Engineer: The target is protein translation factor SUI1 homolog 1, from rosids. Its site combines helices with neighbouring loops, and the binder is a nanobody, numbered sequentially rather than by an antibody scheme.

Target: MSELDSQVPTAFDPFADANAEDSGAGTKEYVHIRVQQRNGRKSLTTVQGLKKEYSYTKILKDLKKEFCCNGTVVQDSELGQVIQLQGDQRKNVSTFLVQAGLVKKDNIKIHGF

Starting binder: EVQLVESGGGLVQPGGSLRLSCAASGFSSHNTPNIGWVRRAPGKGEELVAYFRLYLDSTDYADSVKGRFTISADISKNTAYLQMNSLRVEDTAVYYCAKKDYTFDYETIHWGQGTLVTVSS

Folding the sequences together gives this model.
Amino acid sequence: MSELDSQVPTAFDPFADANAEDSGAGTKEYVHIRVQQRNGRKSLTTVQGLKKEYSYTKILKDLKKEFCCNGTVVQDSELGQVIQLQGDQRKNVSTFLVQAGLVKKDNIKIHGF
Amino acid sequence: EVQLVESGGGLVQPGGSLRLSCAASGFSSHNTPNIGWVRRAPGKGEELVAYFRLYLDSTDYADSVKGRFTISADISKNTAYLQMNSLRVEDTAVYYCAKKDYTFDYETIHWGQGTLVTVSS
Repeated sequence: MSELDSQVPTAFDPFADANAEDSGAGTKEYVHIRVQQRNGRKSLTTVQGLKKEYSYTKILKDLKKEFCCNGTVVQDSELGQVIQLQGDQRKNVSTFLVQAGLVKKDNIKIHGF
Repeated sequence: EVQLVESGGGLVQPGGSLRLSCAASGFSSHNTPNIGWVRRAPGKGEELVAYFRLYLDSTDYADSVKGRFTISADISKNTAYLQMNSLRVEDTAVYYCAKKDYTFDYETIHWGQGTLVTVSS
């Protein structure tokens, strides 16, 4: 007999089976965030290693909106899809990726200047 | 504060349709990648009936509702919907929306208060 309570006090995770394939519990694969110079003055932030199943187009759209910057997805023959963002967005991107549940903090490597 | 507010429940005859809404607010992320609908029928446990994953462009349904229910989302309104068609008496339940929230150190599941759907003649 369930009450008409506003809460469902359960330890059961209804999403567990649906997320099992996505869980990278170990440090098996890394997402790499890099900055590189282009045209001397402008920085370019790249994001490499996100799972291929993700919609990079939707992720890019949200990154551009959140950071108010230009960006594109490029296809690299060795690295796969790589997100490019204008400017030094390393901290902004790492925060976004963790908060959106796309990658765990420990699976991000932020590379130097 | 994090809140999920369901709406759209009510009384409907077998074969009818209802559309449930789940408005999410207070989350730290503007894009909530995982949201689902869970129902609890009288005397029964929880059943995940529909599940939407934003950045995977995927939806999943319980076999009991496949072909009759459709989950969708309006990202700009931070709202998910459950279109329920061809309703049956056995679909009578309290319907909850549920959403995972991610922080740097842990995951939390947020639940709405539920909306009652009654299917009877």

Analyst: Every structure and outcome here is computed, and none is verified by measurement. Each step mutates the template, meaning the best design so far.

Engineer: Binder Asn31 grazes target Asp62, while Tyr102 lies against target Gln99 and Gly101. Is predicted binding preserved, improved, or reduced following Asn31→Gln/Tyr102→Arg?

Analyst: Preserved, and a tie leaves the template unchanged. Gln31 brushes target Gln99, and Arg102 keeps both partners, suggesting that this contact needs no aromatic ring.

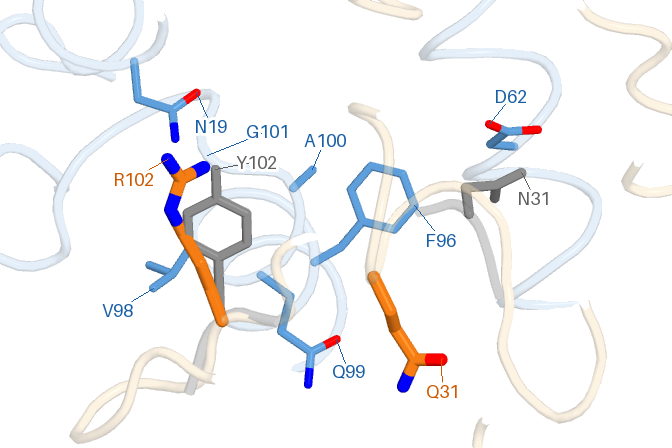
Asn31→Gln/Tyr102→Arg near target Asp62, Gln99 and Gly101, with old side chains gray, new ones orange and target residues blue. In every panel, a dashed line is a polar contact in that particular model; the discussion ignores those that don't recur across predictions.

Engineer: Pro33 and Leu54 skim target Ala100 and Lys58 respectively; Glu107 has no lasting partner. Is Pro33→Tyr/Leu54→Ser/Glu107→Asp predicted to bind more strongly?

Analyst: No, it appears comparable. Tyr33 rests on target Ala100 and Ser54 makes a backbone hydrogen bond to target Lys58, but binder Ile109 leaves target Phe15, perhaps offsetting them.

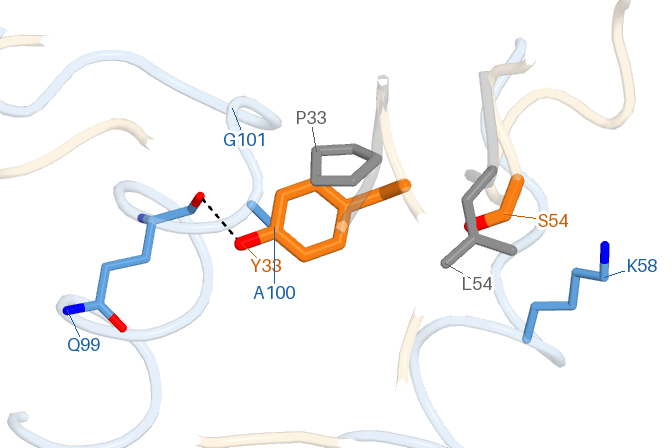
Pro33→Tyr/Leu54→Ser near target Lys58 and Ala100.

Engineer: Leu54→Arg/Leu56→Gly/Tyr102→Arg includes Leu56, which sits against target Glu53 and Tyr54. Is this variant expected to bind less well than the template?

Analyst: No, about as well. Arg54 forms a salt bridge with target Asp62, and Arg102 meets target Val98. Gly56 hardly reaches the leucine's partners, so gains and losses may cancel.

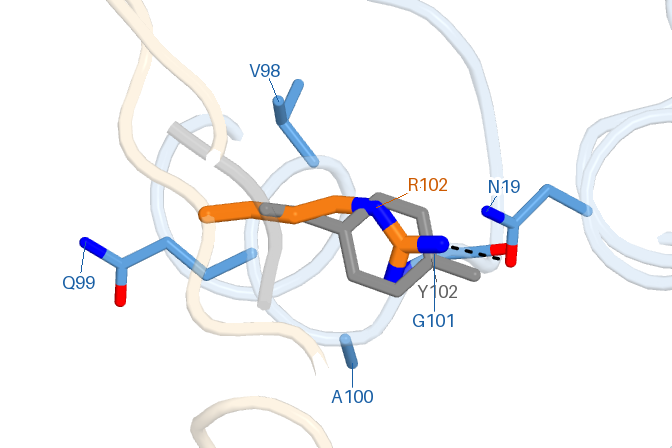
Tyr102→Arg near target Val98, Gln99 and Gly101.

Engineer: Tyr51 contacts target Phe15 and Ala18. Tyr55 nestles among target Lys58, Ile59, Asp62 and Leu102, hydrogen-bonding to Asp62 and, backbone to backbone, target Ser55. What happens to predicted binding following Tyr51→Asn/Tyr55→Gln?

Analyst: It is greatly reduced, with no reliable pose. Small amides probably cannot replace the rings' packing, though the two losses cannot be separated.

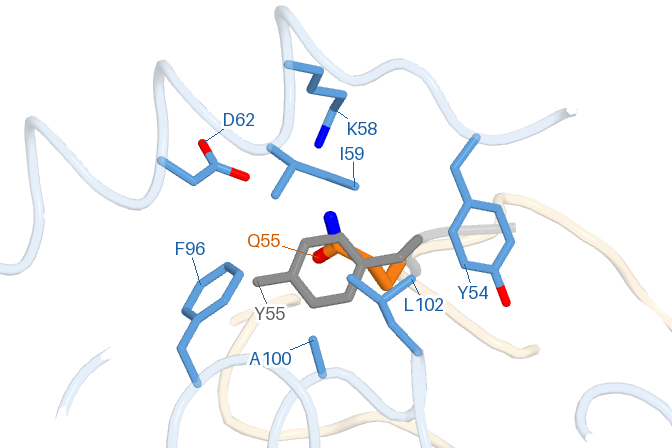
Tyr55→Gln near target Lys58, Ile59, Asp62 and Leu102.

Engineer: His30 only just reaches target Glu66. Is His30→Phe/Pro33→Tyr/Glu107→Asp predicted to bind more strongly?

Analyst: No, it appears weaker, and its placement is uncertain. The latter two mutations are tolerated alongside Ser54, casting suspicion on Phe30, but no contacts explain the loss.

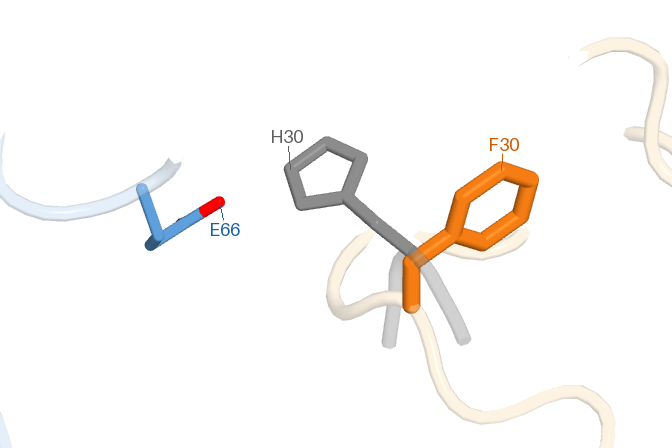
His30→Phe near target Glu66, with the variant overlaid on the template's pose.

Engineer: Asp57 hydrogen-bonds to target Ser55 and pairs with the charge of target Lys58. Is Tyr55→Thr/Asp57→Tyr expected to bind less well?

Analyst: Yes, far less well. No dependable pose emerges, plausibly because a well-packed ring and a salt bridge disappear together.

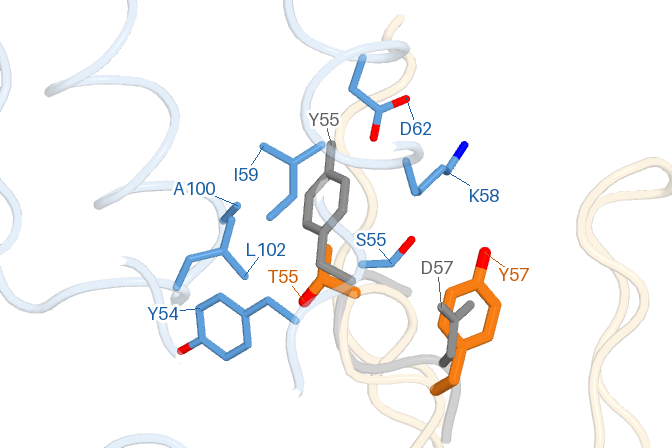
Tyr55→Thr/Asp57→Tyr near target Ser55, Lys58 and Asp62.

Engineer: Ser28 brushes target Gln99, and Phe104 skims target Thr95, Val98 and Lys105. How does predicted binding fare following Ser28→Thr/Pro33→Tyr/Phe104→Leu?

Analyst: It is preserved. Thr28 and Tyr33 make only glancing contacts, and Leu104 has no steady partner, so these positions seem to contribute little here.

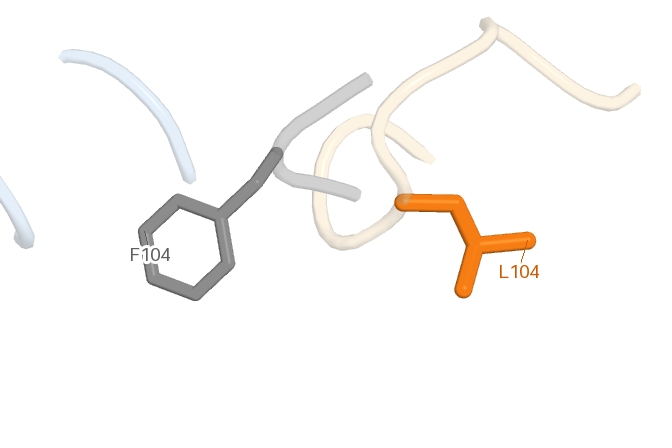
Phe104→Leu, with the template overlaid on the new pose and no target residue near enough to draw.

Engineer: Tyr55→Asp/Asp57→Tyr/Thr103→Trp replaces two residues that hold target Lys58, plus Thr103, which grazes target Val98. Is it predicted to bind more strongly?

Analyst: No, it appears much weaker and cannot be placed reliably. Besides removing the ring and salt bridge, it may put a repelling negative charge beside target Asp62.

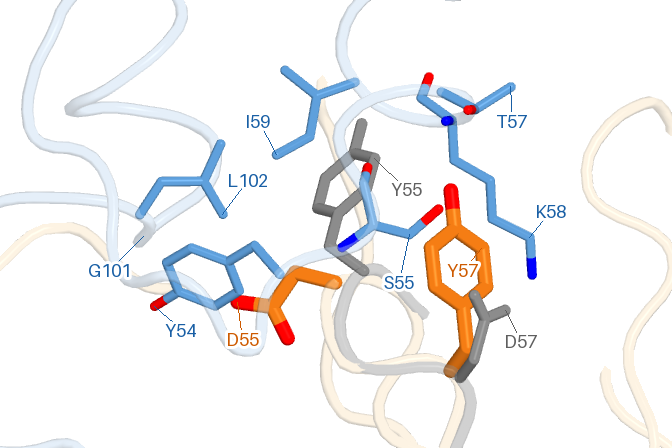
Tyr55→Asp/Asp57→Tyr near target Ser55, Lys58 and Ile59, overlaid on the template's pose.

Engineer: Leu56 leans on target Glu53 and Tyr54, while Lys99 brushes target Phe15. Is Leu56→Phe/Lys99→Tyr expected to bind less well?

Analyst: Yes, less well. Either ring might be too bulky, but without a trustworthy pose that remains a guess.

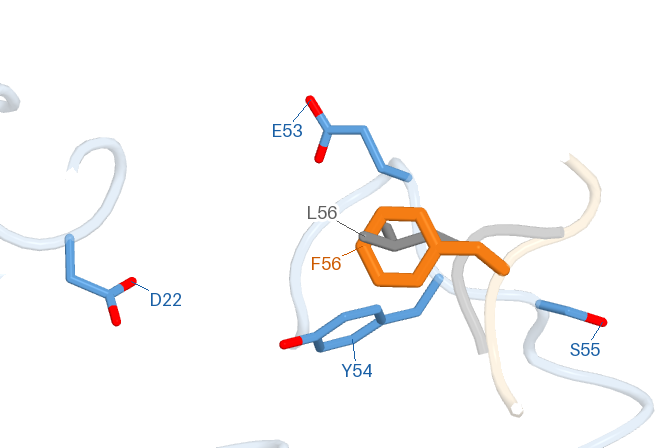
Leu56→Phe near target Glu53 and Tyr54.

Engineer: Pro33→Ile/Leu54→Thr alters the light contacts with target Ala100 and Lys58. Is predicted binding preserved, improved, or reduced?

Analyst: Preserved. Ile33 finds no stable partner and Thr54 still only skims target Lys58, so apparently little is at stake in either swap.

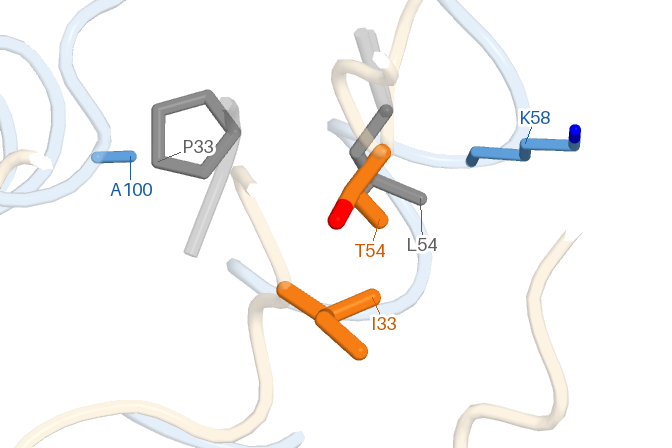
Pro33→Ile/Leu54→Thr near target Lys58 and Ala100.

Engineer: Leu54→Ser/Phe104→Leu shrinks two residues that graze the target around Lys58 and Val98. Is it predicted to bind more strongly?

Analyst: No, it appears comparable. Ser54 again makes its backbone hydrogen bond, and Leu104 settles against target Val98 and Lys105. These additions seem too modest to matter.

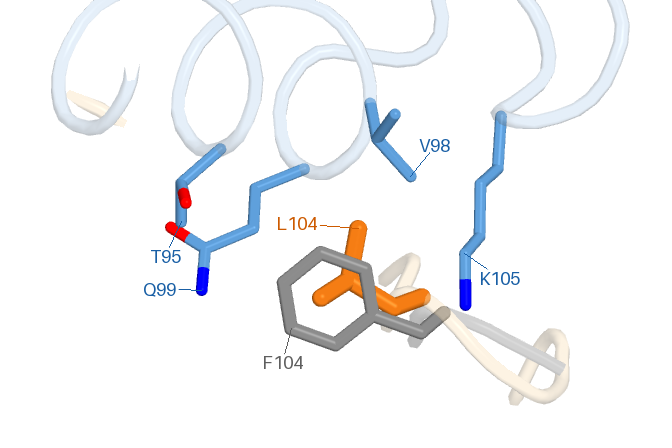
Phe104→Leu near target Thr95, Val98 and Lys105.

Engineer: Ala98 sits against target Phe15, and Tyr55 hydrogen-bonds to target Asp62. Is Tyr55→Phe/Ala98→Tyr expected to bind less well?

Analyst: Yes, far less well, with its pose unresolved. Phenylalanine lacks the hydrogen-bonding hydroxyl, while Tyr98 may crowd target Phe15. Either could be responsible.

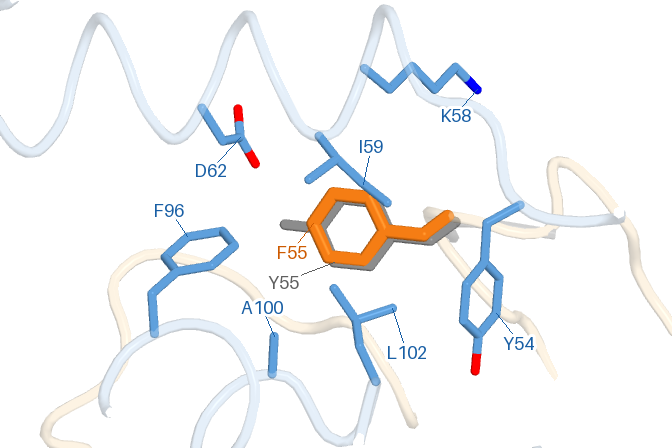
Tyr55→Phe near target Ile59, Asp62 and Leu102.

Engineer: Thr32 has no regular partner, and Leu54 scarcely meets target Lys58. What happens to predicted binding following Thr32→Ser/Leu54→Arg?

Analyst: It is greatly improved, and this becomes the template. Arg54 lies along target Lys58 and forms a salt bridge with target Asp62. Ser32 brushes target Gln99, and binder Lys100 gains a hydrogen bond to target Asn19. Charge pairing probably helps, but the earlier Arg54 variant only ties, so either its other mutations mask the benefit or Ser32 matters too.

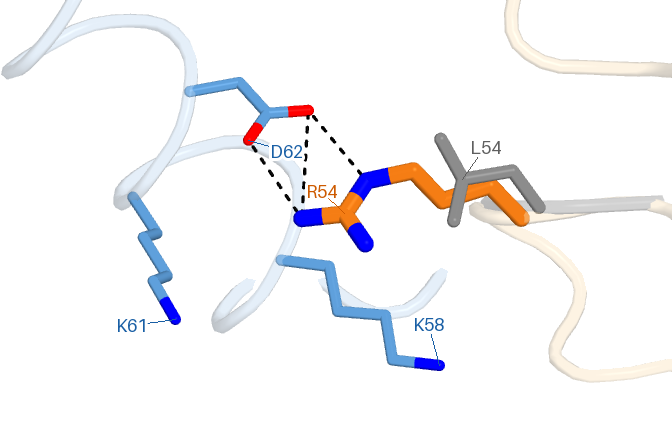
Leu54→Arg near target Lys58, Lys61 and Asp62.

Engineer: His30 still grazes target Glu66, Leu56 contacts target Glu53 and Tyr54, and Thr108 lacks a steady partner. Is His30→Tyr/Leu56→Arg/Thr108→Ile predicted to bind more strongly?

Analyst: No, it appears weaker. Tyr30 spreads across target Glu66, Phe67, Thr95, Phe96 and Gln99, but Arg56 keeps only target Tyr54, and binder Arg54 and Asp57 stop packing against target Lys58. Disturbing CDR2 may outweigh the new patch.

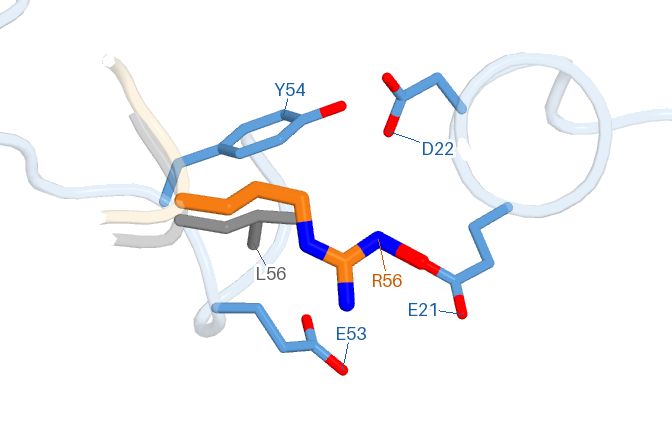
Leu56→Arg near target Glu53 and Tyr54.

Engineer: Tyr51 now contacts target Phe15, Ala18 and Asp22, hydrogen-bonding to the last. Asn34 skims that aspartate, and Lys99 that phenylalanine. Is Asn34→His/Tyr51→Val/Lys99→Leu expected to bind less well?

Analyst: Yes, far less well. His34 and Val51 both meet target Phe15, but the tyrosine's other contacts vanish, as do binder Arg53's salt bridge to target Asp22 and binder Lys100's bond to target Asn19. Packing alone seems a poor substitute for this polar network.

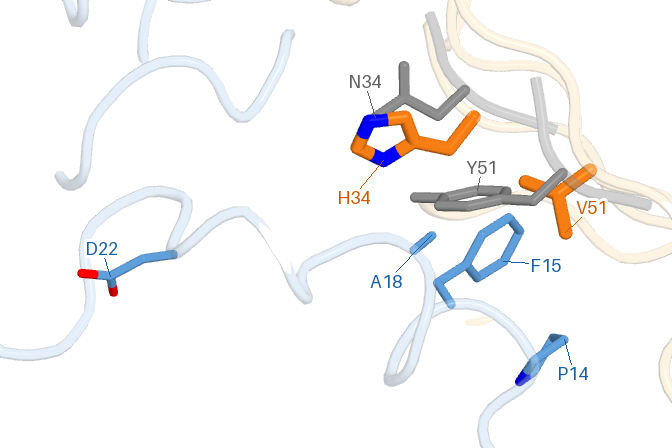
Asn34→His/Tyr51→Val near target Phe15, Ala18 and Asp22.

Engineer: Pro33 now rests on target Ala100, while His30 and Glu107 brush target Glu66 and Asn19 respectively. Is predicted binding preserved, improved, or reduced following His30→Tyr/Pro33→Phe/Glu107→Asp?

Analyst: Improved, and all three join the template. Tyr30 again covers the patch around target Phe67 and Phe96, while binder Ser29 hydrogen-bonds to target Glu66 and binder Ser32 to the backbone of target Ala100. Phe33 and Asp107 have no steady contacts, making Tyr30's packing the likeliest cause, though they may help by shaping the loops.

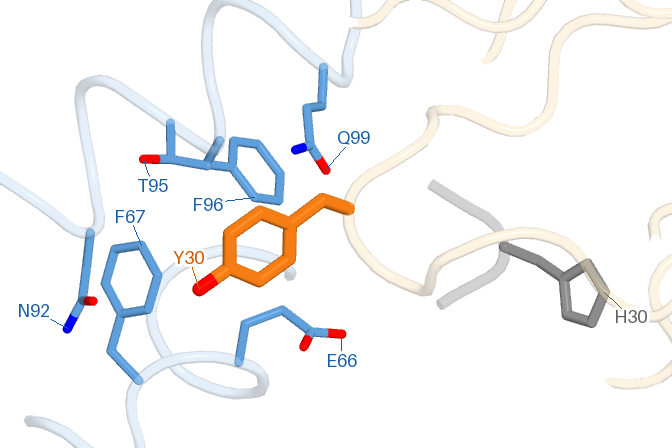
His30→Tyr near target Glu66, Phe67 and Phe96, with the previous template overlaid on the new pose.

Engineer: With Tyr30 on that patch and Leu56 against target Glu53 and Tyr54, is Tyr30→Phe/Leu56→Gly predicted to bind more strongly?

Analyst: No, it appears much weaker. Phe30 keeps the patch, but Gly56 makes only faint contacts and binder Asp57 loses its salt bridge to target Lys58. A looser CDR2 may be responsible, yet Gly56 is tolerated in an earlier combination, so the missing hydroxyl could also count.

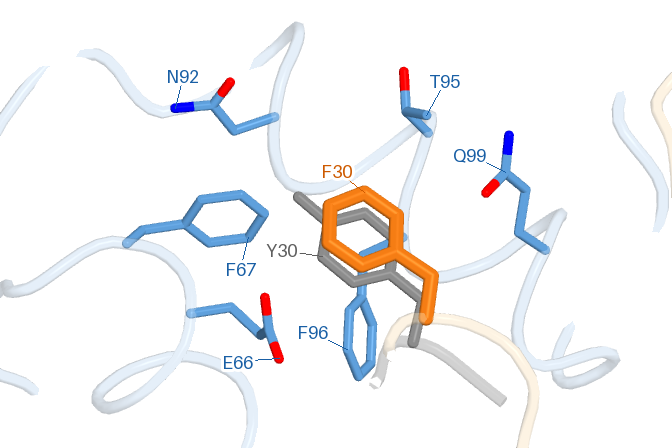
Tyr30→Phe near target Glu66, Phe67 and Phe96.

Engineer: Ala98 meets target Phe15, and Phe104 now lies against target Thr95, Val98 and Lys105. Is Ala98→Trp/Phe104→Gly expected to bind less well?

Analyst: Yes, less well. Trp98 reaches target Pro14 and Phe15, but the binder shifts, and its Tyr51, Lys100 and Trp111 each lose a contact nearby. Gly104 retains little of the ring's packing. Both crowding and lost surface could contribute.

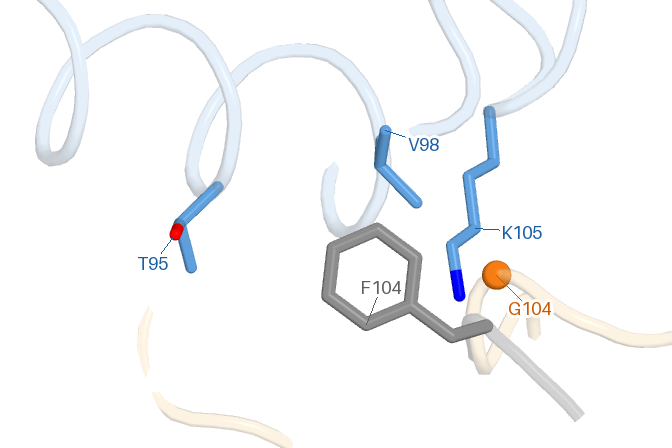
Phe104→Gly near target Thr95, Val98 and Lys105.

Engineer: Tyr30→Asp/Tyr55→Val/Phe104→Arg replaces the rings lying against target Phe96, Ile59 and Val98 respectively. How does predicted binding fare?

Analyst: It is greatly reduced, and no convincing pose remains. Two charges and a short valine probably suit these partly hydrophobic patches poorly.

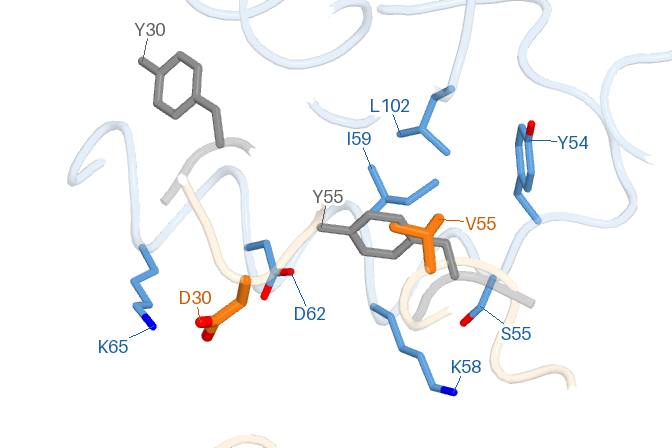
Tyr30→Asp/Tyr55→Val near target Lys58, Ile59 and Asp62, overlaid on the template's pose.

Engineer: Which design is best overall?

Analyst: The one carrying His30→Tyr/Thr32→Ser/Pro33→Phe/Leu54→Arg/Glu107→Asp. It has a confidently modelled interface and is predicted to bind far better than the start.

Final binder: EVQLVESGGGLVQPGGSLRLSCAASGFSSYNSFNIGWVRRAPGKGEELVAYFRRYLDSTDYADSVKGRFTISADISKNTAYLQMNSLRVEDTAVYYCAKKDYTFDYDTIHWGQGTLVTVSS

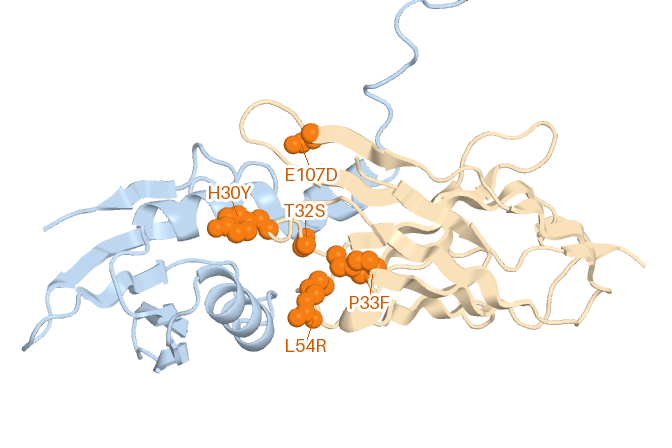
The final complex, with the target pale blue, the binder pale orange and side chains that differ from the start as orange spheres.

Engineer: What does this target want from a binder?

Analyst: The predictions favor aromatic packing bordered by matched charges. In CDR2, that means Tyr55 against target Ile59 and Leu102, Leu56 against target Tyr54, and Arg54 and Asp57 paired with target Asp62 and Lys58 respectively. In CDR1, they favor Tyr30 over target Phe67 and Phe96, with small hydrogen-bonding serines nearby. Around target Phe15, they favor binder Tyr51 and a small Ala98, with binder Arg53 and Lys100 answering target Asp22 and Asp13.

They argue against replacing Tyr55 or Tyr51, adding bulk at binder positions 56 or 98, or putting phenylalanine at 30. Every such variant fares worse, though always alongside other mutations, so each individual preference remains an inference.